The target is an AraC family transcriptional regulator from Clostridium perfringens, or possibly one domain of it. The site is a patch of helices and adjoining loops, mostly in the C-terminal half of the chain, and the binder is a nanobody.

Target sequence: MVREIINYLKENYKEEISIDHICNHVAFSKYYTCRTFKKVTGQTILDYINHIRCINARNLILYNGYTISESAYKSGFNNLSYFSKTYKKYMGLLPSEEKNT

Starting nanobody: QVQLVETGGGLVQAGGSLRLSCAASGNISNIDAMGWYRQAPGKQRELVAAIFVSGRTFYADSVQGRFTISRDNAKNAVYLQMNSLTPEDTAVYFCNAQALNPRSPGYYDAYWGQGTQVTVSS

Predicted structure:
Amino acid sequence: MVREIINYLKENYKEEISIDHICNHVAFSKYYTCRTFKKVTGQTILDYINHIRCINARNLILYNGYTISESAYKSGFNNLSYFSKTYKKYMGLLPSEEKNT
Amino acid sequence: QVQLVETGGGLVQAGGSLRLSCAASGNISNIDAMGWYRQAPGKQRELVAAIFVSGRTFYADSVQGRFTISRDNAKNAVYLQMNSLTPEDTAVYFCNAQALNPRSPGYYDAYWGQGTQVTVSS
Repeated sequence: MVREIINYLKENYKEEISIDHICNHVAFSKYYTCRTFKKVTGQTILDYINHIRCINARNLILYNGYTISESAYKSGFNNLSYFSKTYKKYMGLLPSEEKNT
Repeated sequence: QVQLVETGGGLVQAGGSLRLSCAASGNISNIDAMGWYRQAPGKQRELVAAIFVSGRTFYADSVQGRFTISRDNAKNAVYLQMNSLTPEDTAVYFCNAQALNPRSPGYYDAYWGQGTQVTVSS
């Protein structure tokens, strides 16, 4: 189950994802799915999604010539304020600070 | 406080077109992106289209090729041309602006309109 969820997230993180959609995909209850995922991975499903989105956004910023705002939207974020806070949480710095070191 | 104001919503027959307009009630400095979001009953708000200060655009897959976002920089206005409408496009459409916060570098301030209803009949 958990490996199936991780594979689903890695293939679909750029799109809108809901916990309900994931639960339907793996055919388990929301409670069981969320609890088991956190127990096995140490992260919530939302935390995992946000982390892989931030990794993709970093690659777009550093290696693909996209602006910060374009990279956020291409990575599946739909709110730039949330993106900046989330990016700092997982990457340790703001997206605007990436290009200078 | 600056507010965004949407106009151009309404009722339209399937296959028809609408043009949404959004303007600020005052000045917003350092706008990095403007865009349109929509929310259908019982669904989460979703990004429809964005236009960046560079002039580049982003579209949700569901509207690609049917919707066109454009911006008038002189008026700080954004427009959404919606063609080939289907009943699935029925939603409240919200204008959004994302501005860089000068007192917190790297962070954004978001501005939202109150929304305009678009209804597409079959």

Residues are numbered sequentially along each chain, not by an antibody scheme. At the start, the binder's Leu47, Ala50, Phe52 and Phe58 gather around target Tyr73, while CDR3 lies across target Leu80, Ser81, Ser84, Lys85 and Leu94. Every structure and every verdict on binding here comes from computation, not experiment.

What does P105N do to a CDR3 position where proline only grazes target Leu94?

The mutant ranks lower, so the starting design remains the current lead. No reliable binding arrangement emerges. So faint a contact hardly explains this, but proline's rigid ring may help shape the loop.

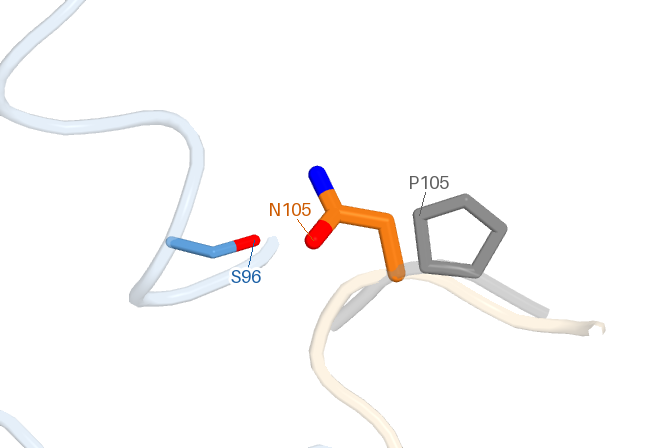
P105N near target Ser96, with the old side chain in gray, the new one in orange and the target in blue. The close-ups each come from a single predicted structure, whose polar contacts are dashed; some don't hold up in repeat predictions, and the text doesn't count them.

How does Q98I fare, given that this CDR3 glutamine rests against target Leu80?

It is computed to be strongly unfavorable, and the nanobody cannot be placed with confidence. Isoleucine might seem a natural partner for leucine, but it branches close to the backbone and has no amide for hydrogen bonding. Either difference could matter.

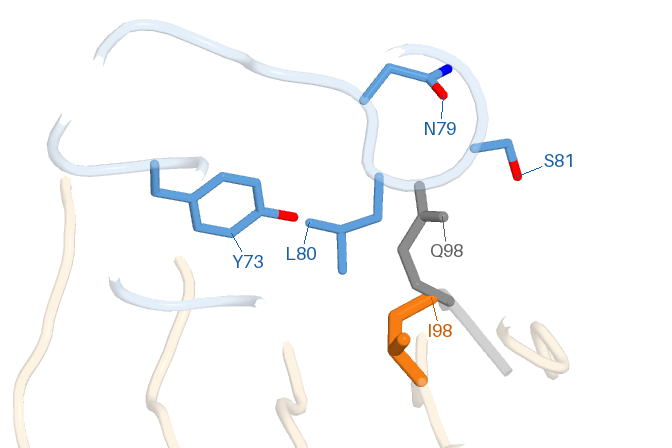
Q98I with target Tyr73, Asn79, Leu80 and Ser81.

What comes of D32E+S54N, where Asp32 in CDR1 hydrogen-bonds to target Ser69 and Ser54 in CDR2 scarcely reaches target Glu70?

The pair ranks higher and becomes the current lead. Glu32 only brushes target Ser69 and Leu80, but Asn54 hydrogen-bonds to Glu70. Elsewhere, binder Gln98 gains a hydrogen bond to target Tyr73 and binder Tyr108 meets target Ser84, although binder Glu46 nears the like-charged target Glu16. The added hydrogen bonds plausibly outweigh the costs, though neither edit can be credited alone.

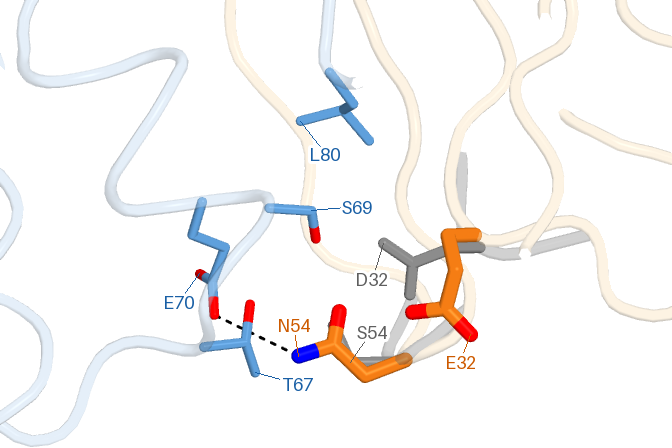
D32E+S54N with target Thr67, Ser69, Glu70 and Leu80.

What happens with F52Y, at a CDR2 ring lying against target Ser69, Glu70 and Tyr73?

This mutant ranks far worse than the current lead and yields no dependable model of the complex. Tyrosine adds just a hydroxyl, which suggests that the ring's tip has little spare room or no suitable polar partner.

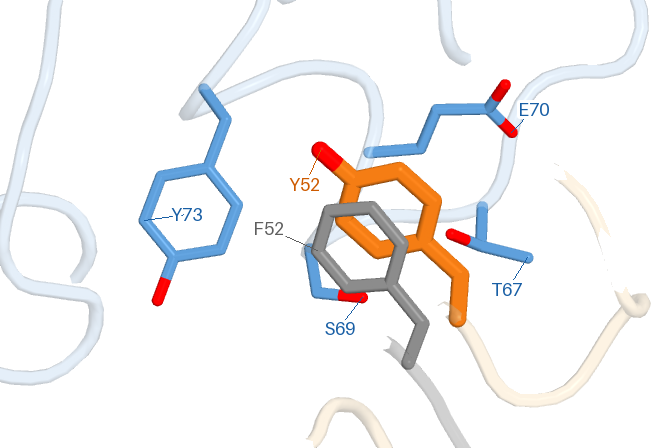
F52Y with target Thr67, Ser69, Glu70 and Tyr73.

And A50F, which enlarges a CDR2 alanine touching target Tyr73?

It is predicted to destabilize the complex greatly. Phe50 still contacts Tyr73, but binder Tyr37 and Gln98 lose their hydrogen bonds to that residue, and binder Tyr108 leaves target Ser84. The bulky ring probably disturbs a fit that a methyl group allows.

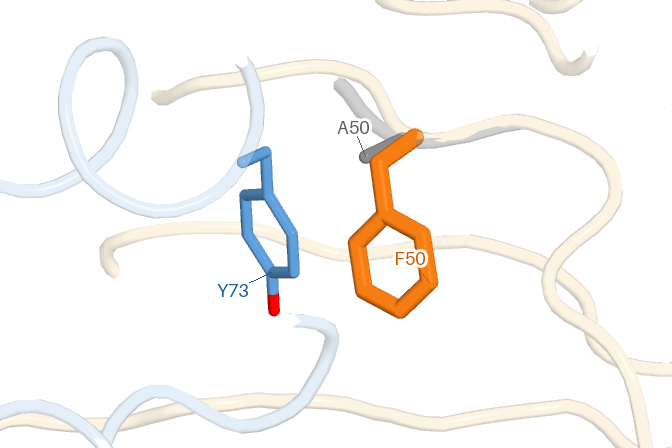
A50F beside target Tyr73.

How does F52S+R56F compare, replacing both the ring on target Ser69, Glu70 and Tyr73 and the CDR2 arginine that forms a salt bridge with Glu70?

It ranks lower than the current lead. Ser52 makes only glancing contact with Ser69, and Phe56 lies against target Glu70 and Lys74 with no charge to offer. The hydrogen bonds from binder Tyr37 to Tyr73 and from binder Asn54 to Glu70 also disappear. Lost packing and lost charge pairing may both contribute.

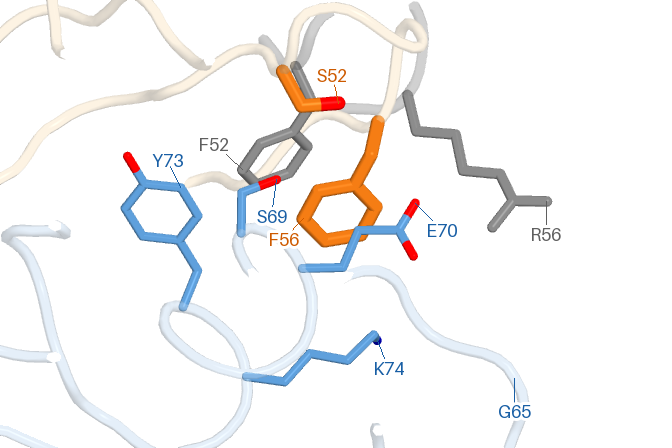
F52S+R56F with target Ser69, Glu70, Tyr73 and Lys74.

What is the effect of A110Q, at a CDR3 alanine with no lasting target contact?

The edit is predicted to be harmless but brings no gain, so the current lead stands. Gln110 hydrogen-bonds to target Asn79. An exposed bond like this may do little more than replace one with water.

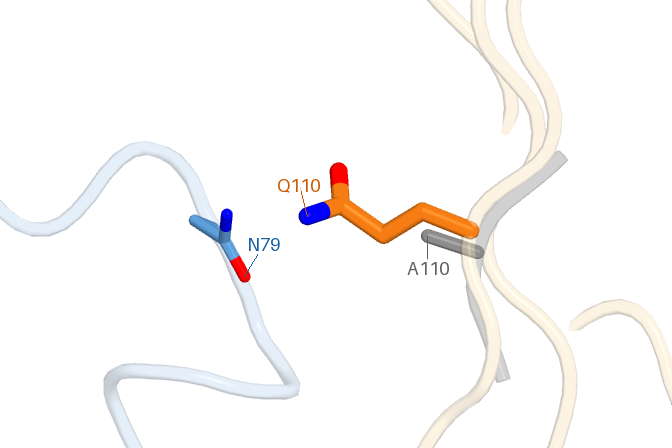
A110Q beside target Asn79.

What about P105Y+Y108W in CDR3, where Pro105 skims target Leu94, and Tyr108 contacts target Leu80, Ser81 and Ser84 while its backbone hydrogen-bonds to Ser81?

The combination is computed to be very unfavorable. Tyr105 only skirts target Leu94 and Ser96, and Trp108 keeps the old contacts except Ser84. Binder Gln98 loses its hydrogen bonds to target Tyr73 and the Leu80 backbone, and binder Tyr107 parts from target Lys85. The larger rings appear to shift the loop, but their effects cannot be separated.

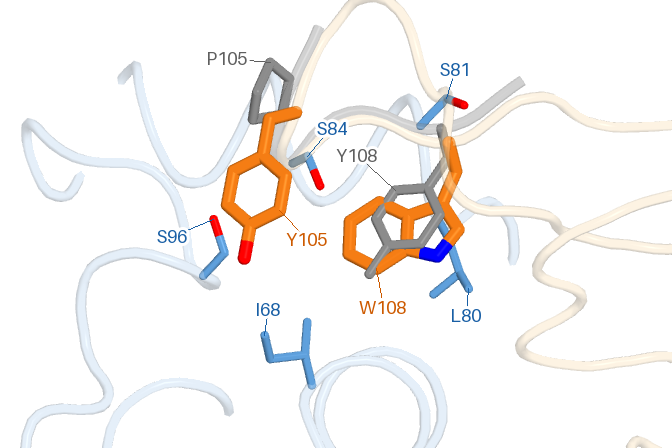
P105Y+Y108W with target Ile68, Leu80, Ser81, Ser84 and Ser96.

Where does A33V land, given that this CDR1 alanine is just within reach of target Tyr73 and Leu80?

It is predicted to be helpful and joins the current lead. Val33 sits against Tyr73, binder Gln98 gains a hydrogen bond to the target Asn78 backbone, and binder Tyr107 takes over the contact with target Ser84 from Tyr108. Binder Leu47 loses touch with Asn78. The modest hydrophobic addition likely fills a gap beside the target's ring.

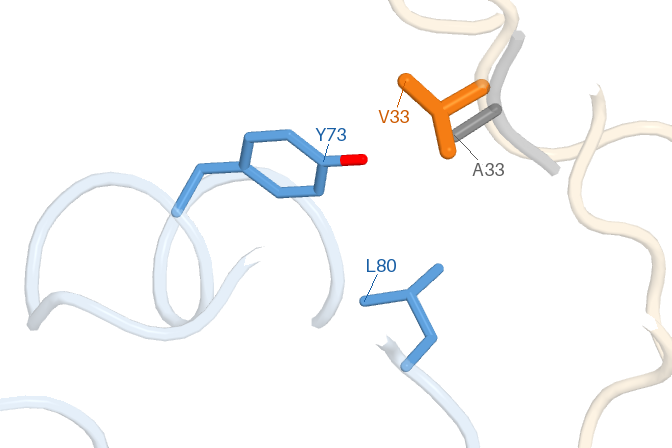
A33V with target Tyr73 and Leu80.

What follows from L100R, at a CDR3 leucine that does not consistently meet the target?

The mutant ranks about level with the current lead and is not kept. Arginine finds no regular partner either, which probably explains why such different chemistry matters so little.

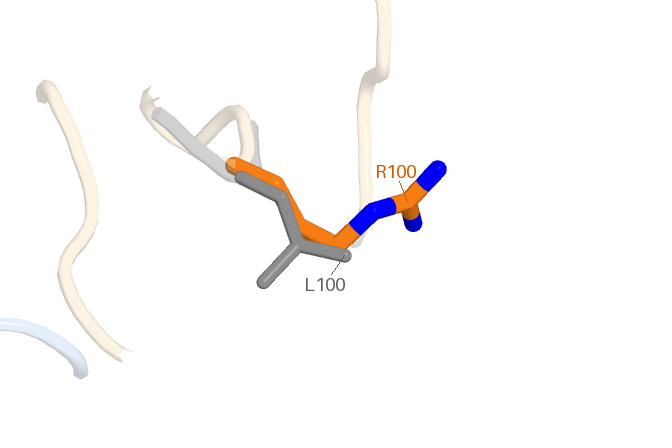
L100R, with no target residue close enough to be drawn.

How does F52K do, putting a positive charge where the phenyl ring meets target Ser69, Glu70 and Tyr73?

It is predicted to be very harmful, and the binding arrangement becomes uncertain. Lysine could in principle pair with Glu70, but a flexible charged chain is presumably a poor substitute for a flat hydrophobic face.

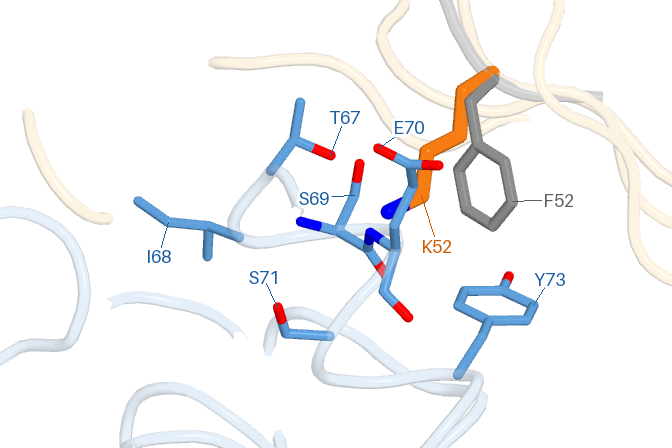
F52K laid onto the earlier design's pose, with target residues including Ser69, Glu70 and Tyr73.

What results from F52W+F58Y+Y108I, when Phe52 contacts target Ser69, Glu70 and Tyr73, Phe58 contacts target Tyr73 and Lys74, and Tyr108 contacts target Leu80?

This mutant ranks far lower. With no trustworthy placement there are no new contacts to interpret, and because CDR2 and CDR3 change together, the result singles out no edit.

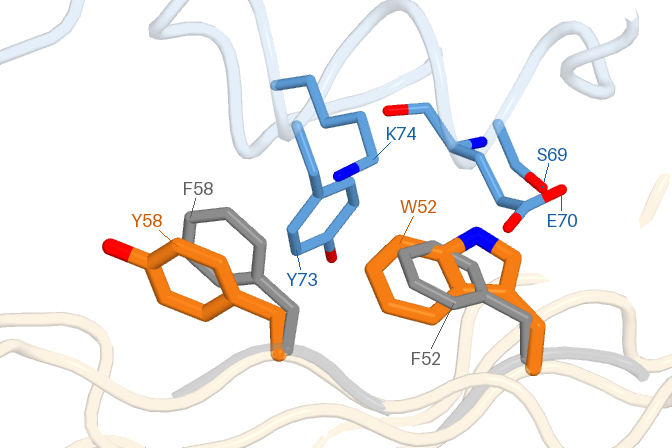
F52W+F58Y laid onto the earlier design's pose, with target Ser69, Glu70, Tyr73 and Lys74.

What does F52W do alone, replacing the ring on target Ser69, Glu70 and Tyr73?

It is computed to be strongly unfavorable. Trp52 keeps those contacts and adds a hydrogen bond to Ser69, while binder Asn54 loses its bond to Glu70. The contacts only partly explain so large a drop, though the bigger ring may crowd its neighbors. This edit could be enough to account for the previous result.

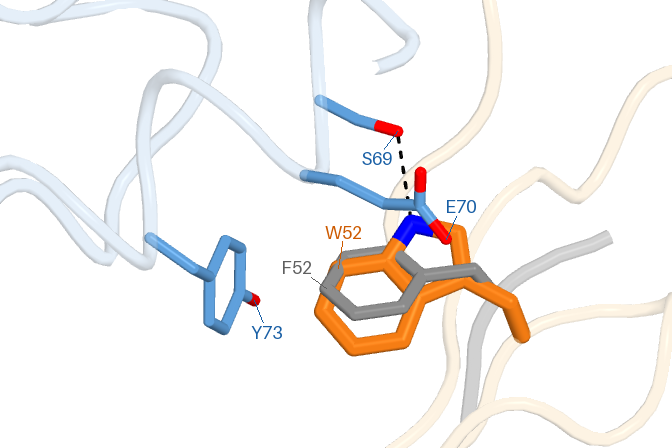
F52W with target Ser69, Glu70 and Tyr73.

How does V53S+F58L+A110Q fare, when Phe58 leans on target Tyr73 and Lys74 but Val53 and Ala110 have no persistent target contact?

It is predicted to stabilize the complex, and all three edits enter the current lead. Leu58 keeps the Tyr73 contact, Ser53 still has no regular partner, and Gln110 lightly touches target Asn78 and Asn79. Target Ser81 gains contact with binder Tyr107 and a hydrogen bond to the Tyr108 backbone, while binder Tyr37 loses its bond to the Asn78 backbone. Since A110Q alone is neutral in an earlier lead, the gain may come from the CDR2 edits or from the combination.

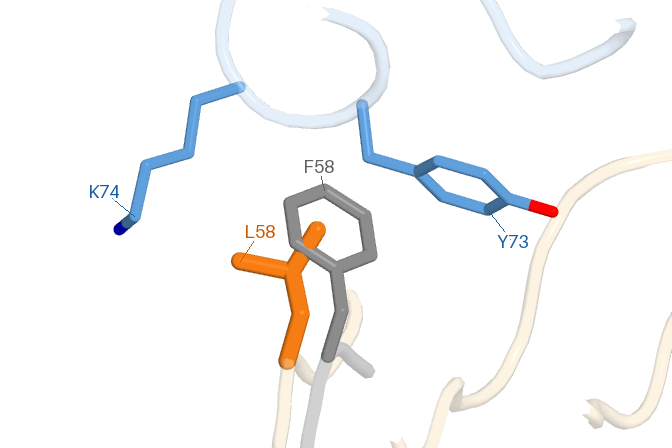
F58L with target Tyr73 and Lys74.

What happens with N54Y, at the asparagine that hydrogen-bonds to target Glu70?

The mutant ranks worse. Tyr54 still bonds to Glu70 and adds both a hydrogen bond and packing with target Thr67, so the contacts do not explain the loss. Accommodating the larger side chain may carry a cost.

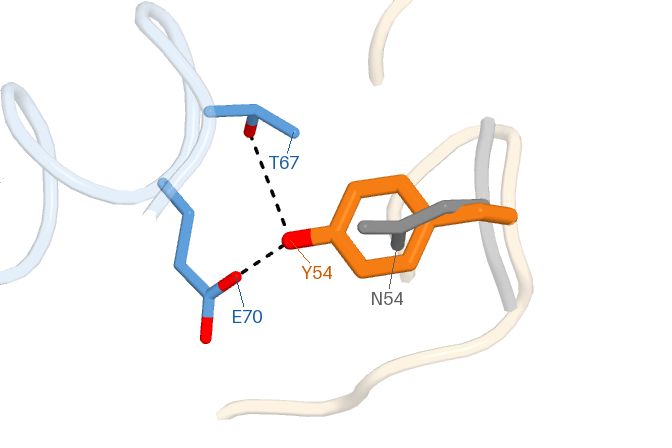
N54Y with target Thr67 and Glu70.

And F52M+Y107L+Y108W, where Phe52 meets target Ser69, Glu70 and Tyr73, Tyr107 spans target Ser81, Ser84, Lys85 and Leu94, and Tyr108 touches target Leu80 and bonds through its backbone to Ser81?

The set is predicted to be very harmful, and no convincing complex is modelled. Removing flat rings from both CDR2 and CDR3 is a plausible cause, but each edit's share is unknown.

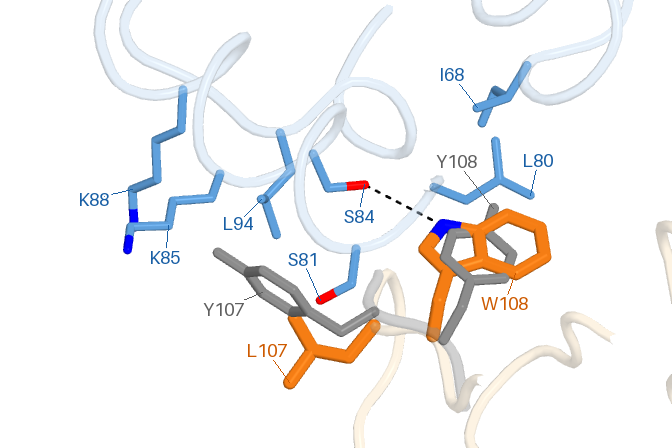
Y107L+Y108W with target residues including Leu80, Ser81, Ser84, Lys85 and Leu94.

Which design is best overall?

The one carrying D32E+A33V+V53S+S54N+F58L+A110Q ranks far better than the start, and its interface is predicted with confidence.

Its sequence: QVQLVETGGGLVQAGGSLRLSCAASGNISNIEVMGWYRQAPGKQRELVAAIFSNGRTLYADSVQGRFTISRDNAKNAVYLQMNSLTPEDTAVYFCNAQALNPRSPGYYDQYWGQGTQVTVSS

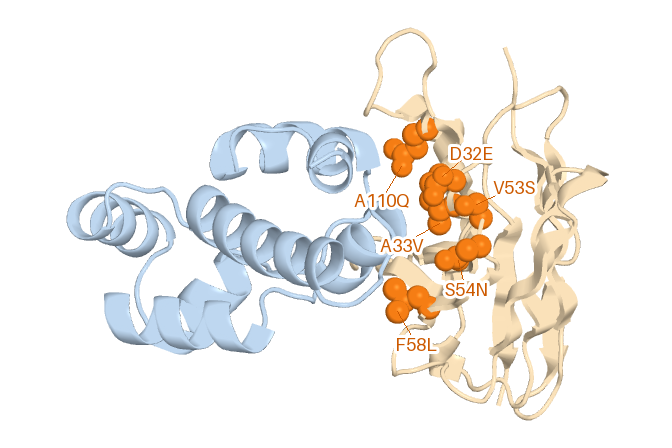
The whole final complex, with the target in pale blue, the binder in pale orange and the side chains that differ from the start as orange spheres.

What does this target want from a binder?

The predictions favor a close hydrophobic fit around target Tyr73, built from binder Val33, Leu47, a small Ala50, Phe52 and Leu58, with hydrogen bonds from Tyr37 and Gln98. The Gln98 amide also bonds to the target backbone at Asn78 and Leu80. Nearby they favor polar partners: binder Glu32 for target Ser69, and Asn54 and a positive Arg56 for target Glu70. In CDR3, they favor keeping Tyr107 across target Ser81, Ser84, Lys85 and Leu94 and Tyr108 on target Leu80, with the backbones of binder Gly106 and Tyr108 bonding to Ser84 and Ser81 respectively.

They argue against replacing binder Phe52, even with another aromatic residue, and against a large ring at 50 or 54, isoleucine at 98, or giving up Pro105. Single edits at the peripheral positions 100 and 110 make little predicted difference, and added contacts alone do not ensure a higher rank.